User: What chemical problem does the flagellar secretion chaperone FliS from Clostridia pose for a nanobody?

The target sequence is: MNTALQQNAYQNSQTAYKQASVETSSPEKLIIMLYSKAILLLHQTEKAFEEKKLEEIHNNLLRVQDIITELDRTLDMENGGEIAQNLRELYRFYYMETIKANVKKDPSFLRPVLDFLEAFRNVWIEAARISRLGAK

The starting nanobody is: QLQLVESGGGLVQAGGSMRLSCAASRNIDALLVGWHRQAPGKQRELVAKIFGSFTDYADSVKGRFTISRDNTKNTVYLQMNSLKVEDTAVYYCAAFDLVSGPTYWGQGTQVTVSS

Structure prediction before any mutation:
């Protein structure tokens, strides 16, 4: 019973993102990698704030914004349902938090972005584990 | 699974304040949690939702209601100020799993605002 519910829930989450092409092998692995890159860049940005490295802050936040934009652009708004809609709202909100951090030179806007990305990376990791067990 | 238990409802005079609580049976870090309400004879409507630092409100409650959370207690709160008779409803806590898609609902708590 719980396994069947987990498989249905996993399939629902996979429909939130567009298939980039028929050769896409593991969209959840790409999502996890993008989350991990953004998290790393945000930690490096926190350190750059402490060291007052303004150019590094700016460049790292632009890269984080590019990652969030890619996650947002790849959402399947036609077939992803409420999951895709809710994720888009969150991505756009946290995108703006990274803008505020850079404009206001205030690293306190970054912690909520980190918390969001870390929580969702853990969920995507679990979803990927369930998918691999089902595929075997 | 996830269980949600609402508390804090009751009778209050117009202009008064009330705080609702929604205790979750497990971690809510990755859940979109919301308060919905259903007045007699009306359809259930979203009142407020929260995920992390993201909040959103129905226009009818903006400026009067505040949603917040305490992740150490797995609890979401709805602070309701400047209450109106029109706020009278059964209030439901709902949690939406943004990855899997199921919505979990609490039992509801009655809020009655008297003039």
């Amino acid at each position: 019973m719980n396994t069947a519910l987990q498989q249905n829930a996993y399939q629902n989450s996979q429909t939130a993102y567009k298939q980039a092409s028929v050769e896409t092998s593991s969209p959840e692995k790409l999502i996890i990698m993008l989350y991990s890159k953004a998290i790393l860049l945000l930690h490096q940005t926190e350190k750059a704030f402490e060291e007052k490295k303004l150019e590094e802050i700016h460049n790292n936040l632009l890269r984080v914004q590019d990652i969030i934009t890619e996650l947002d652009r790849t959402l399947d708004m036609e077939n992803g349902g409420e999951i895709a809609q809710n994720l888009r709202e969150l991505y756009r909100f946290y995108y703006m938090e990274t803008i505020k951090a850079n404009v206001k030179k205030d690293p306190s806007f970054l912690r909520p972005v980190l918390d969001f990305l870390e929580a969702f990376r853990n969920v995507w990791i679990e979803a990927a584990r369930i998918s691999r067990l089902g595929a075997k | 699974q996830l269980q949600l238990v609402e508390s804090g409802g009751g009778l209050v005079q117009a202009g008064g304040s009330m705080r609702l609580s929604c205790a979750a049976s497990r971690n809510i870090d990755a859940l979109l949690v919301g308060w919905h309400r259903q007045a007699p004879g009306k359809q259930r409507e979203l009142v407020a939702k929260i995920f992390g630092s993201f909040t959103d409100y129905a226009d009818s409650v903006k400026g009067r209601f505040t949603i917040s959370r305490d992740n150490t207690k797995n609890t979401v709160y709805l602070q309701m100020n400047s209450l109106k008779v029109e706020d009278t409803a059964v209030y439901y806590c709902a949690a939406f799993d943004l990855v899997s898609g199921p919505t979990y609902w609490g039992q509801g708590t009655q809020v009655t605002v008297s003039s």

Expert: The site is helical and mixes hydrophobic side chains with amides and acids, so a binder must cover greasy surface without stranding polar groups away from water. Every structure and outcome here is computed, and none is confirmed by experiment. Numbering runs sequentially along each chain, with no antibody scheme.

User: What does swapping the binder's phenylalanine 54 to valine do in CDR2?

Expert: The starting nanobody has no reliable placement, so Phe54 has no known partners. This variant is predicted to bind worse and is dropped. Its placement is also uncertain, so contacts cannot explain why.

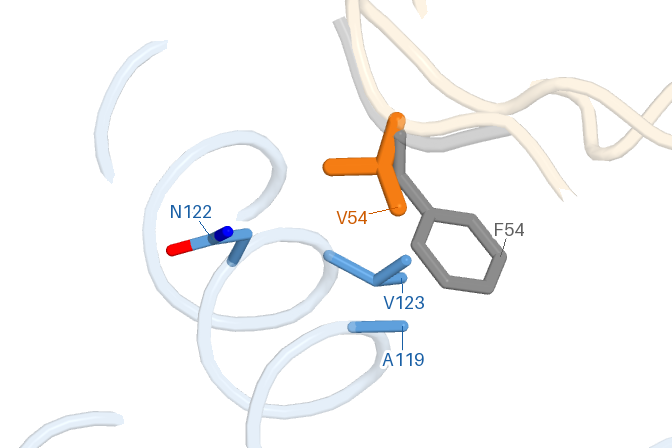
Phenylalanine 54 (gray) to valine (orange), with the old binder laid onto the new pose near target Ala119, Asn122 and Val123 (blue). Here and below, any dashes link polar atoms that lie close in one sampled model; the discussion ignores those that don't recur across predictions.

User: And leucine 98 to phenylalanine, in CDR3?

Expert: Leu98 likewise has no dependable contacts. Computed binding goes up sharply, and this becomes the parent sequence, on which further swaps are made. Phe98 settles against the target's Asn86, Leu87, Leu90 and Phe120. The broad ring probably fills a hydrophobic patch that leucine cannot.

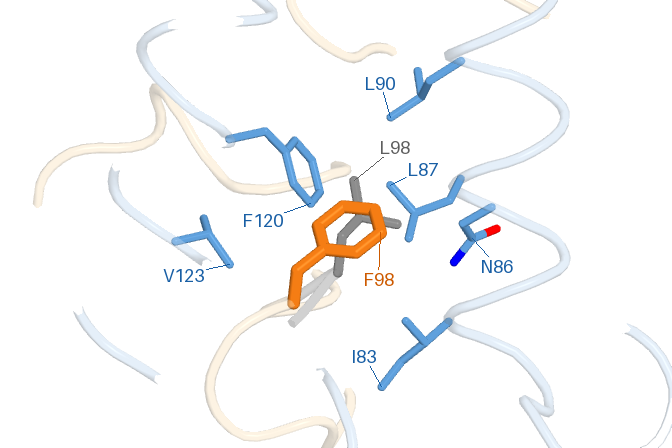
Leucine 98 to phenylalanine, with target Asn86, Leu87, Leu90 and Phe120.

User: What about phenylalanine 98 to tyrosine?

Expert: This adds a hydroxyl to the ring lying in that patch. The modelled interaction gets much weaker, so Phe98 stays. Tyr98 keeps the target's Asn86 and Phe120 and makes a backbone hydrogen bond to Asn12, but loses both leucines. Their greasy surface probably accommodates a hydroxyl poorly.

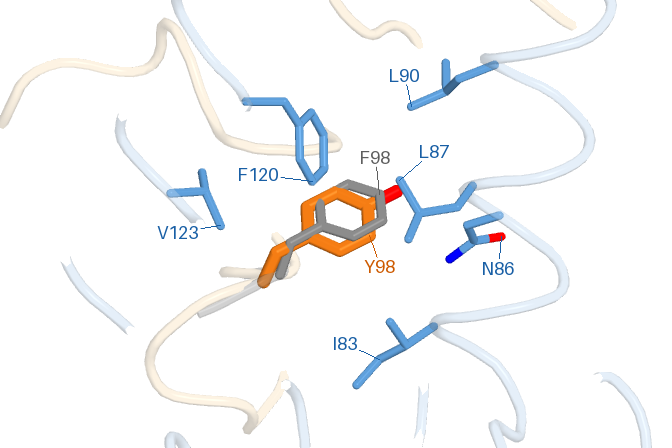
Phenylalanine 98 to tyrosine, with target Asn86, Leu87, Leu90 and Phe120.

User: Suppose valine 99 to serine comes with threonine 103 to isoleucine?

Expert: Val99 rests on the target's Val123 and Glu126, while Thr103 only grazes its Glu82. The pair is predicted to bind far more weakly and is discarded. The binder no longer has a reliable placement. Lost hydrophobic packing at 99 is plausible, but either swap could be responsible.

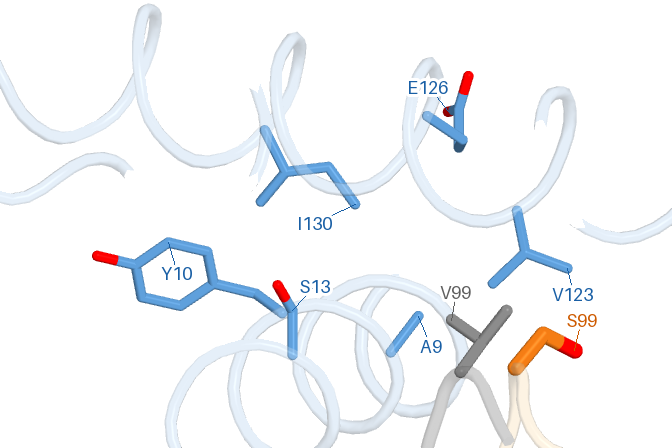
Valine 99 to serine, with target Val123, Glu126 and Ile130.

User: How does serine 53 to leucine fare?

Expert: Ser53, in CDR2, touches the target's Phe93 and makes both side-chain and backbone hydrogen bonds with its Tyr94. Computed binding goes down steeply, so serine remains. Leucine contacts target Phe93 and Pro112 and keeps the backbone bond, but extra packing apparently cannot replace the hydroxyl's bond.

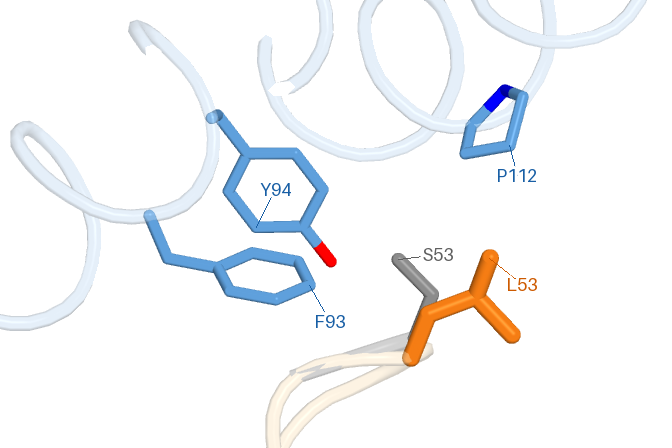
Serine 53 to leucine, with target Phe93, Tyr94 and Pro112.

User: What of valine 99 to isoleucine with serine 100 to phenylalanine?

Expert: Val99 lies against target Val123 and Glu126, and Ser100 has no consistent partner. This variant is predicted to bind more tightly, and both swaps enter the parent sequence. Ile99 keeps valine's partners, while Phe100 reaches the target's Ile130 and makes a backbone hydrogen bond to its Asn8. Added hydrophobic burial may outweigh Phe98 slipping off target Leu90, though neither swap can be credited alone.

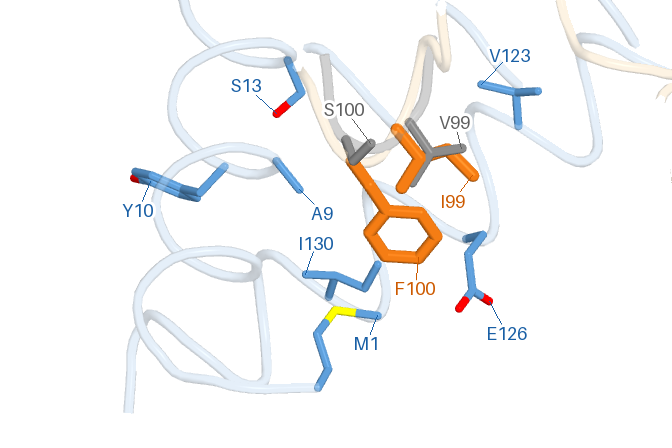
Valine 99 to isoleucine and serine 100 to phenylalanine, with target Val123, Glu126 and Ile130.

User: And serine 53 to aspartate?

Expert: Ser53 still has its hydrogen bonds to target Tyr94. The modelled interaction becomes far weaker, and the swap is rejected. Like leucine, Asp53 meets target Phe93 and Pro112 but keeps only the backbone bond. Placing a charge among these rings probably adds a cost.

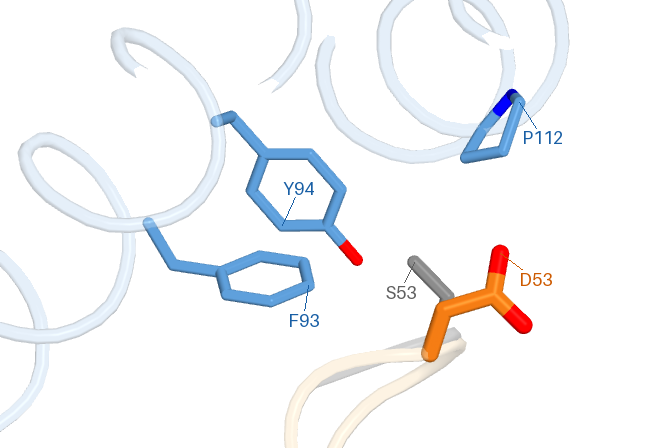
Serine 53 to aspartate, with target Phe93, Tyr94 and Pro112.

User: What happens with isoleucine 99 to alanine?

Expert: Ile99 leans on target Val123 and Glu126. Computed binding goes down, so isoleucine is kept. Alanine merely brushes the target's Ala9, Tyr10, Ser13 and Val123. Although Phe98 regains target Leu90, a methyl group seems too small for the space at 99.

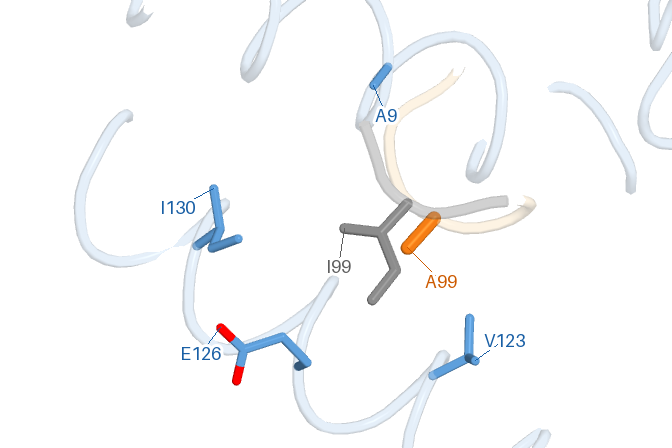
Isoleucine 99 to alanine, with target Ala9, Val123 and Glu126.

User: How about phenylalanine 54 to histidine plus isoleucine 99 to methionine?

Expert: Phe54 covers target Leu90 and Phe93, and Ile99 covers Val123 and Glu126. The variant is predicted to bind worse, and neither swap is retained. Both new residues keep those partners, His54 adds packing and a hydrogen bond with target Glu89, and Phe98 regains Leu90. The contacts do not explain the decline.

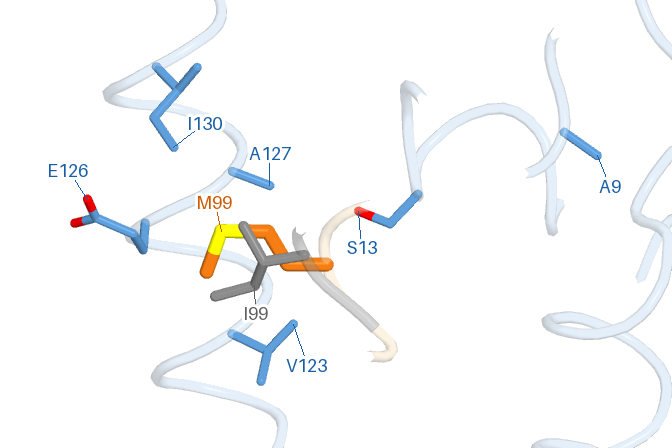
Isoleucine 99 to methionine, with target Val123, Glu126 and Ala127.

User: And proline 102 to arginine?

Expert: Pro102, in CDR3, just skims target Asn8. The modelled interaction gets stronger, and Arg102 joins the parent sequence. Arginine has no steady partner itself, but Phe54 gains a backbone hydrogen bond to target Tyr94, and Phe98 recovers Leu90. The effect may be indirect, with the loop settling better once proline's constraint is gone.

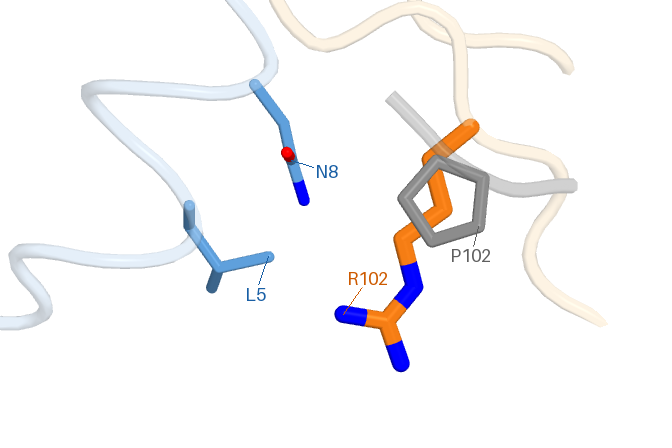
Proline 102 to arginine, with target Leu5 and Asn8.

User: What does glycine 101 to tyrosine do?

Expert: Gly101 lightly touches target Asn12 and Ile83. This variant is predicted to bind more weakly, so glycine stays. Tyrosine does pack against Ile83, but the loop may need glycine's small size or backbone freedom more.

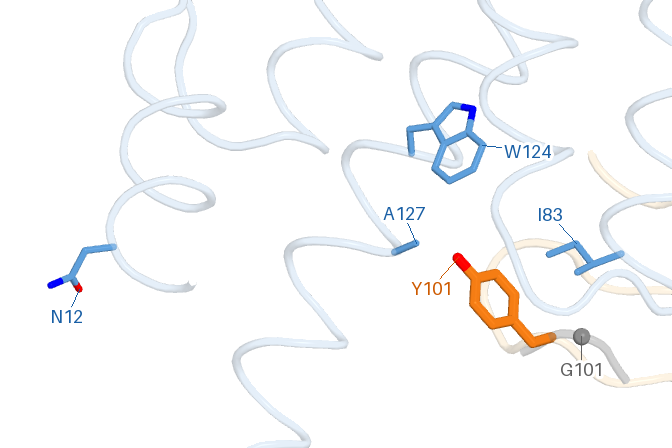
Glycine 101 to tyrosine, with target Asn12, Ile83 and Trp124.

User: In CDR1, what about leucine 32 to phenylalanine?

Expert: Leu32 sits against target Asn86. Computed binding is essentially unchanged, and the parent sequence keeps leucine. Phe32 holds Asn86 and adds target Leu90, which Phe98 loses, while Phe54 trades target Tyr94 for Glu89. The gains and losses appear to cancel.

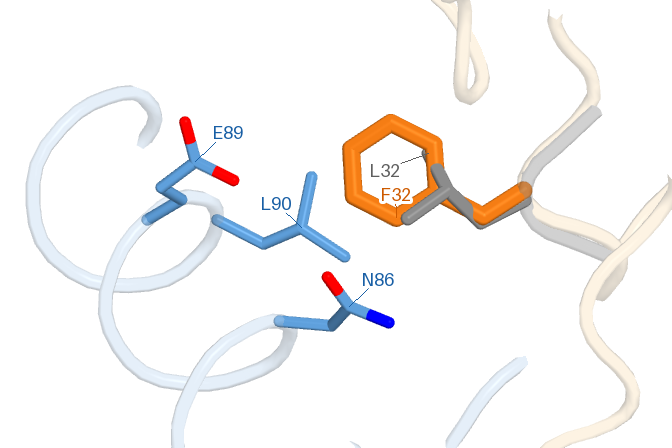
Leucine 32 to phenylalanine, with target Asn86, Glu89 and Leu90.

User: And phenylalanine 54 to isoleucine?

Expert: Phe54 now spans target Leu90, Phe93 and Tyr94, with a backbone hydrogen bond to the tyrosine. Computed binding goes down greatly, so the ring stays. Ile54 keeps Leu90 and Phe93 but loses Tyr94, and the binder's Phe51 loses its own backbone bond there. Binder Ala30 gains target Phe120, and binder Asp56 no longer sits near the like-charged Glu89, yet neither compensates. A flat ring probably seats CDR2 better than a branched chain.

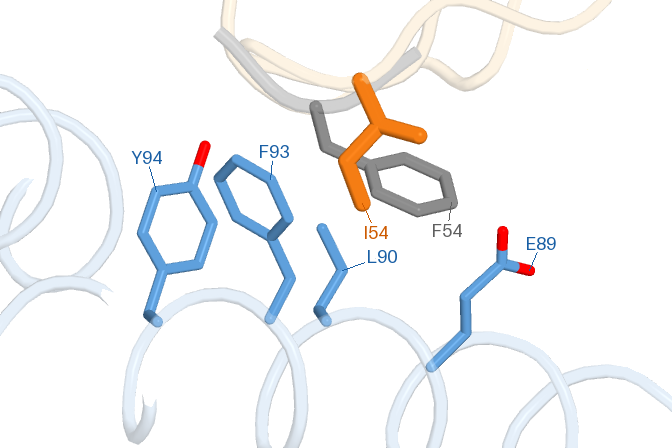
Phenylalanine 54 to isoleucine, with target Leu90, Phe93 and Tyr94.

User: What follows from serine 53 to glycine?

Expert: Here Ser53 hydrogen-bonds to target Tyr94 and touches Pro112. The variant is predicted to bind worse and is set aside. Glycine retains only the backbone bond, and Phe54 shifts from target Tyr94 to Glu89. Leucine, aspartate and glycine all lose the side-chain bond, which points to serine's hydroxyl.

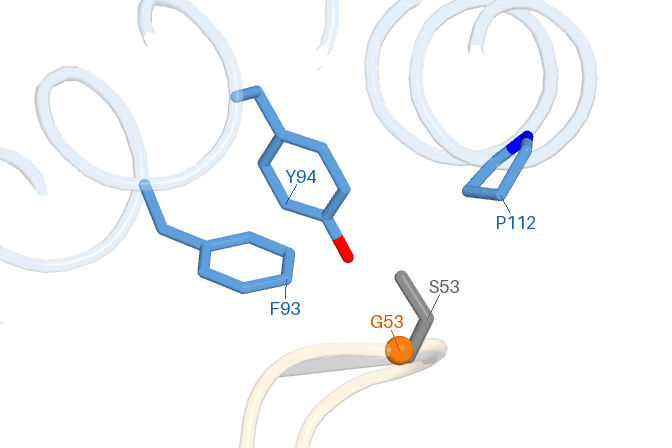
Serine 53 to glycine, with target Phe93, Tyr94 and Pro112.

User: How does leucine 32 to aspartate compare?

Expert: Leu32 supplies packing against target Asn86. The modelled interaction gets weaker, so leucine remains. Aspartate hardly reaches Asn86, Ser53 loses its side-chain bond to target Tyr94, and Phe54 again trades Tyr94 for Glu89. Since phenylalanine is tolerated, hydrophobic bulk here may help support CDR2.

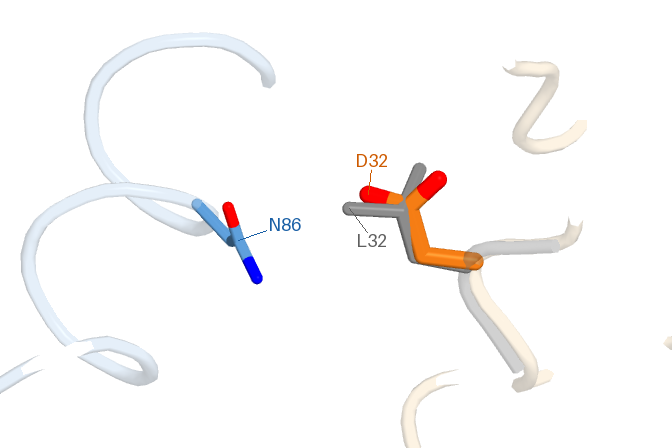
Leucine 32 to aspartate, with target Asn86.

User: What about phenylalanine 51 to valine with phenylalanine 98 to arginine?

Expert: Phe51 contacts target Leu90, Phe116 and Phe120 and has a backbone bond to Tyr94. Phe98 covers target Asn86, Leu87, Leu90 and Phe120. The pair is predicted to bind far worse and is dropped. No reliable placement remains. Shrinking one hydrophobic side chain and charging the other probably disrupts the core, though their effects cannot be separated.

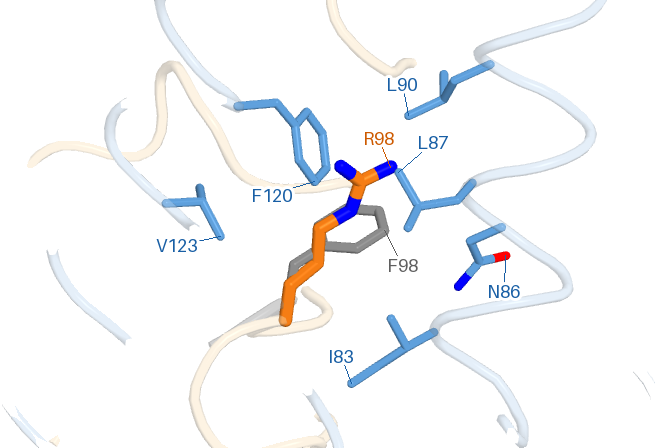
Phenylalanine 98 to arginine, with the variant laid onto the earlier pose near target Leu87, Leu90 and Phe120.

User: Which design ranks highest overall?

Expert: It combines leucine 98 to phenylalanine, valine 99 to isoleucine, serine 100 to phenylalanine and proline 102 to arginine. It is predicted to bind far better than the start, with a confidently modelled interface.

Its sequence is: QLQLVESGGGLVQAGGSMRLSCAASRNIDALLVGWHRQAPGKQRELVAKIFGSFTDYADSVKGRFTISRDNTKNTVYLQMNSLKVEDTAVYYCAAFDFIFGRTYWGQGTQVTVSS

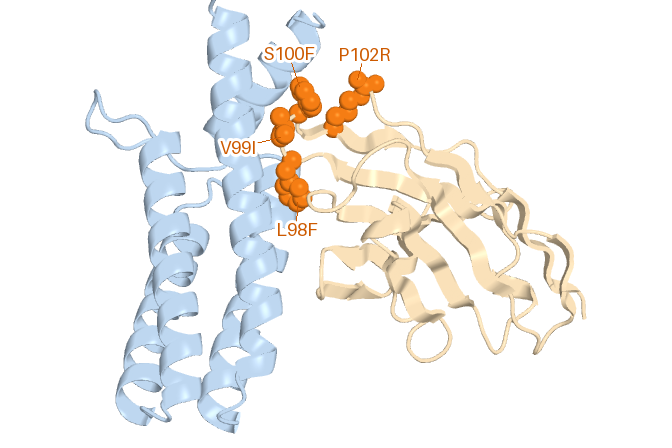
The whole complex, with the target pale blue, the binder pale orange and side chains that differ from the start as orange spheres.

User: So what does this target want from a binder?

Expert: The predictions favor an aromatic core, with binder Phe51, Phe54 and Phe98 gathered around target Leu90 and reaching Phe93, Phe116 and Phe120. Beside it, they favor serine at 53 to hydrogen-bond with target Tyr94. Binder Ile99 and Phe100 extend the hydrophobic cover toward target Val123 and Ile130. The binder's Lys49 forms a salt bridge with target Glu89, and its Phe96 rests on Glu82 and Ile83, though no variant tests either.

Around the edges, the predictions prefer hydrophobic bulk at 32, glycine over tyrosine at 101, and arginine over proline at 102. They disfavor a hydroxyl on the ring at 98, branched aliphatic side chains at 54, alanine at 99, and aspartate at 32 or 53.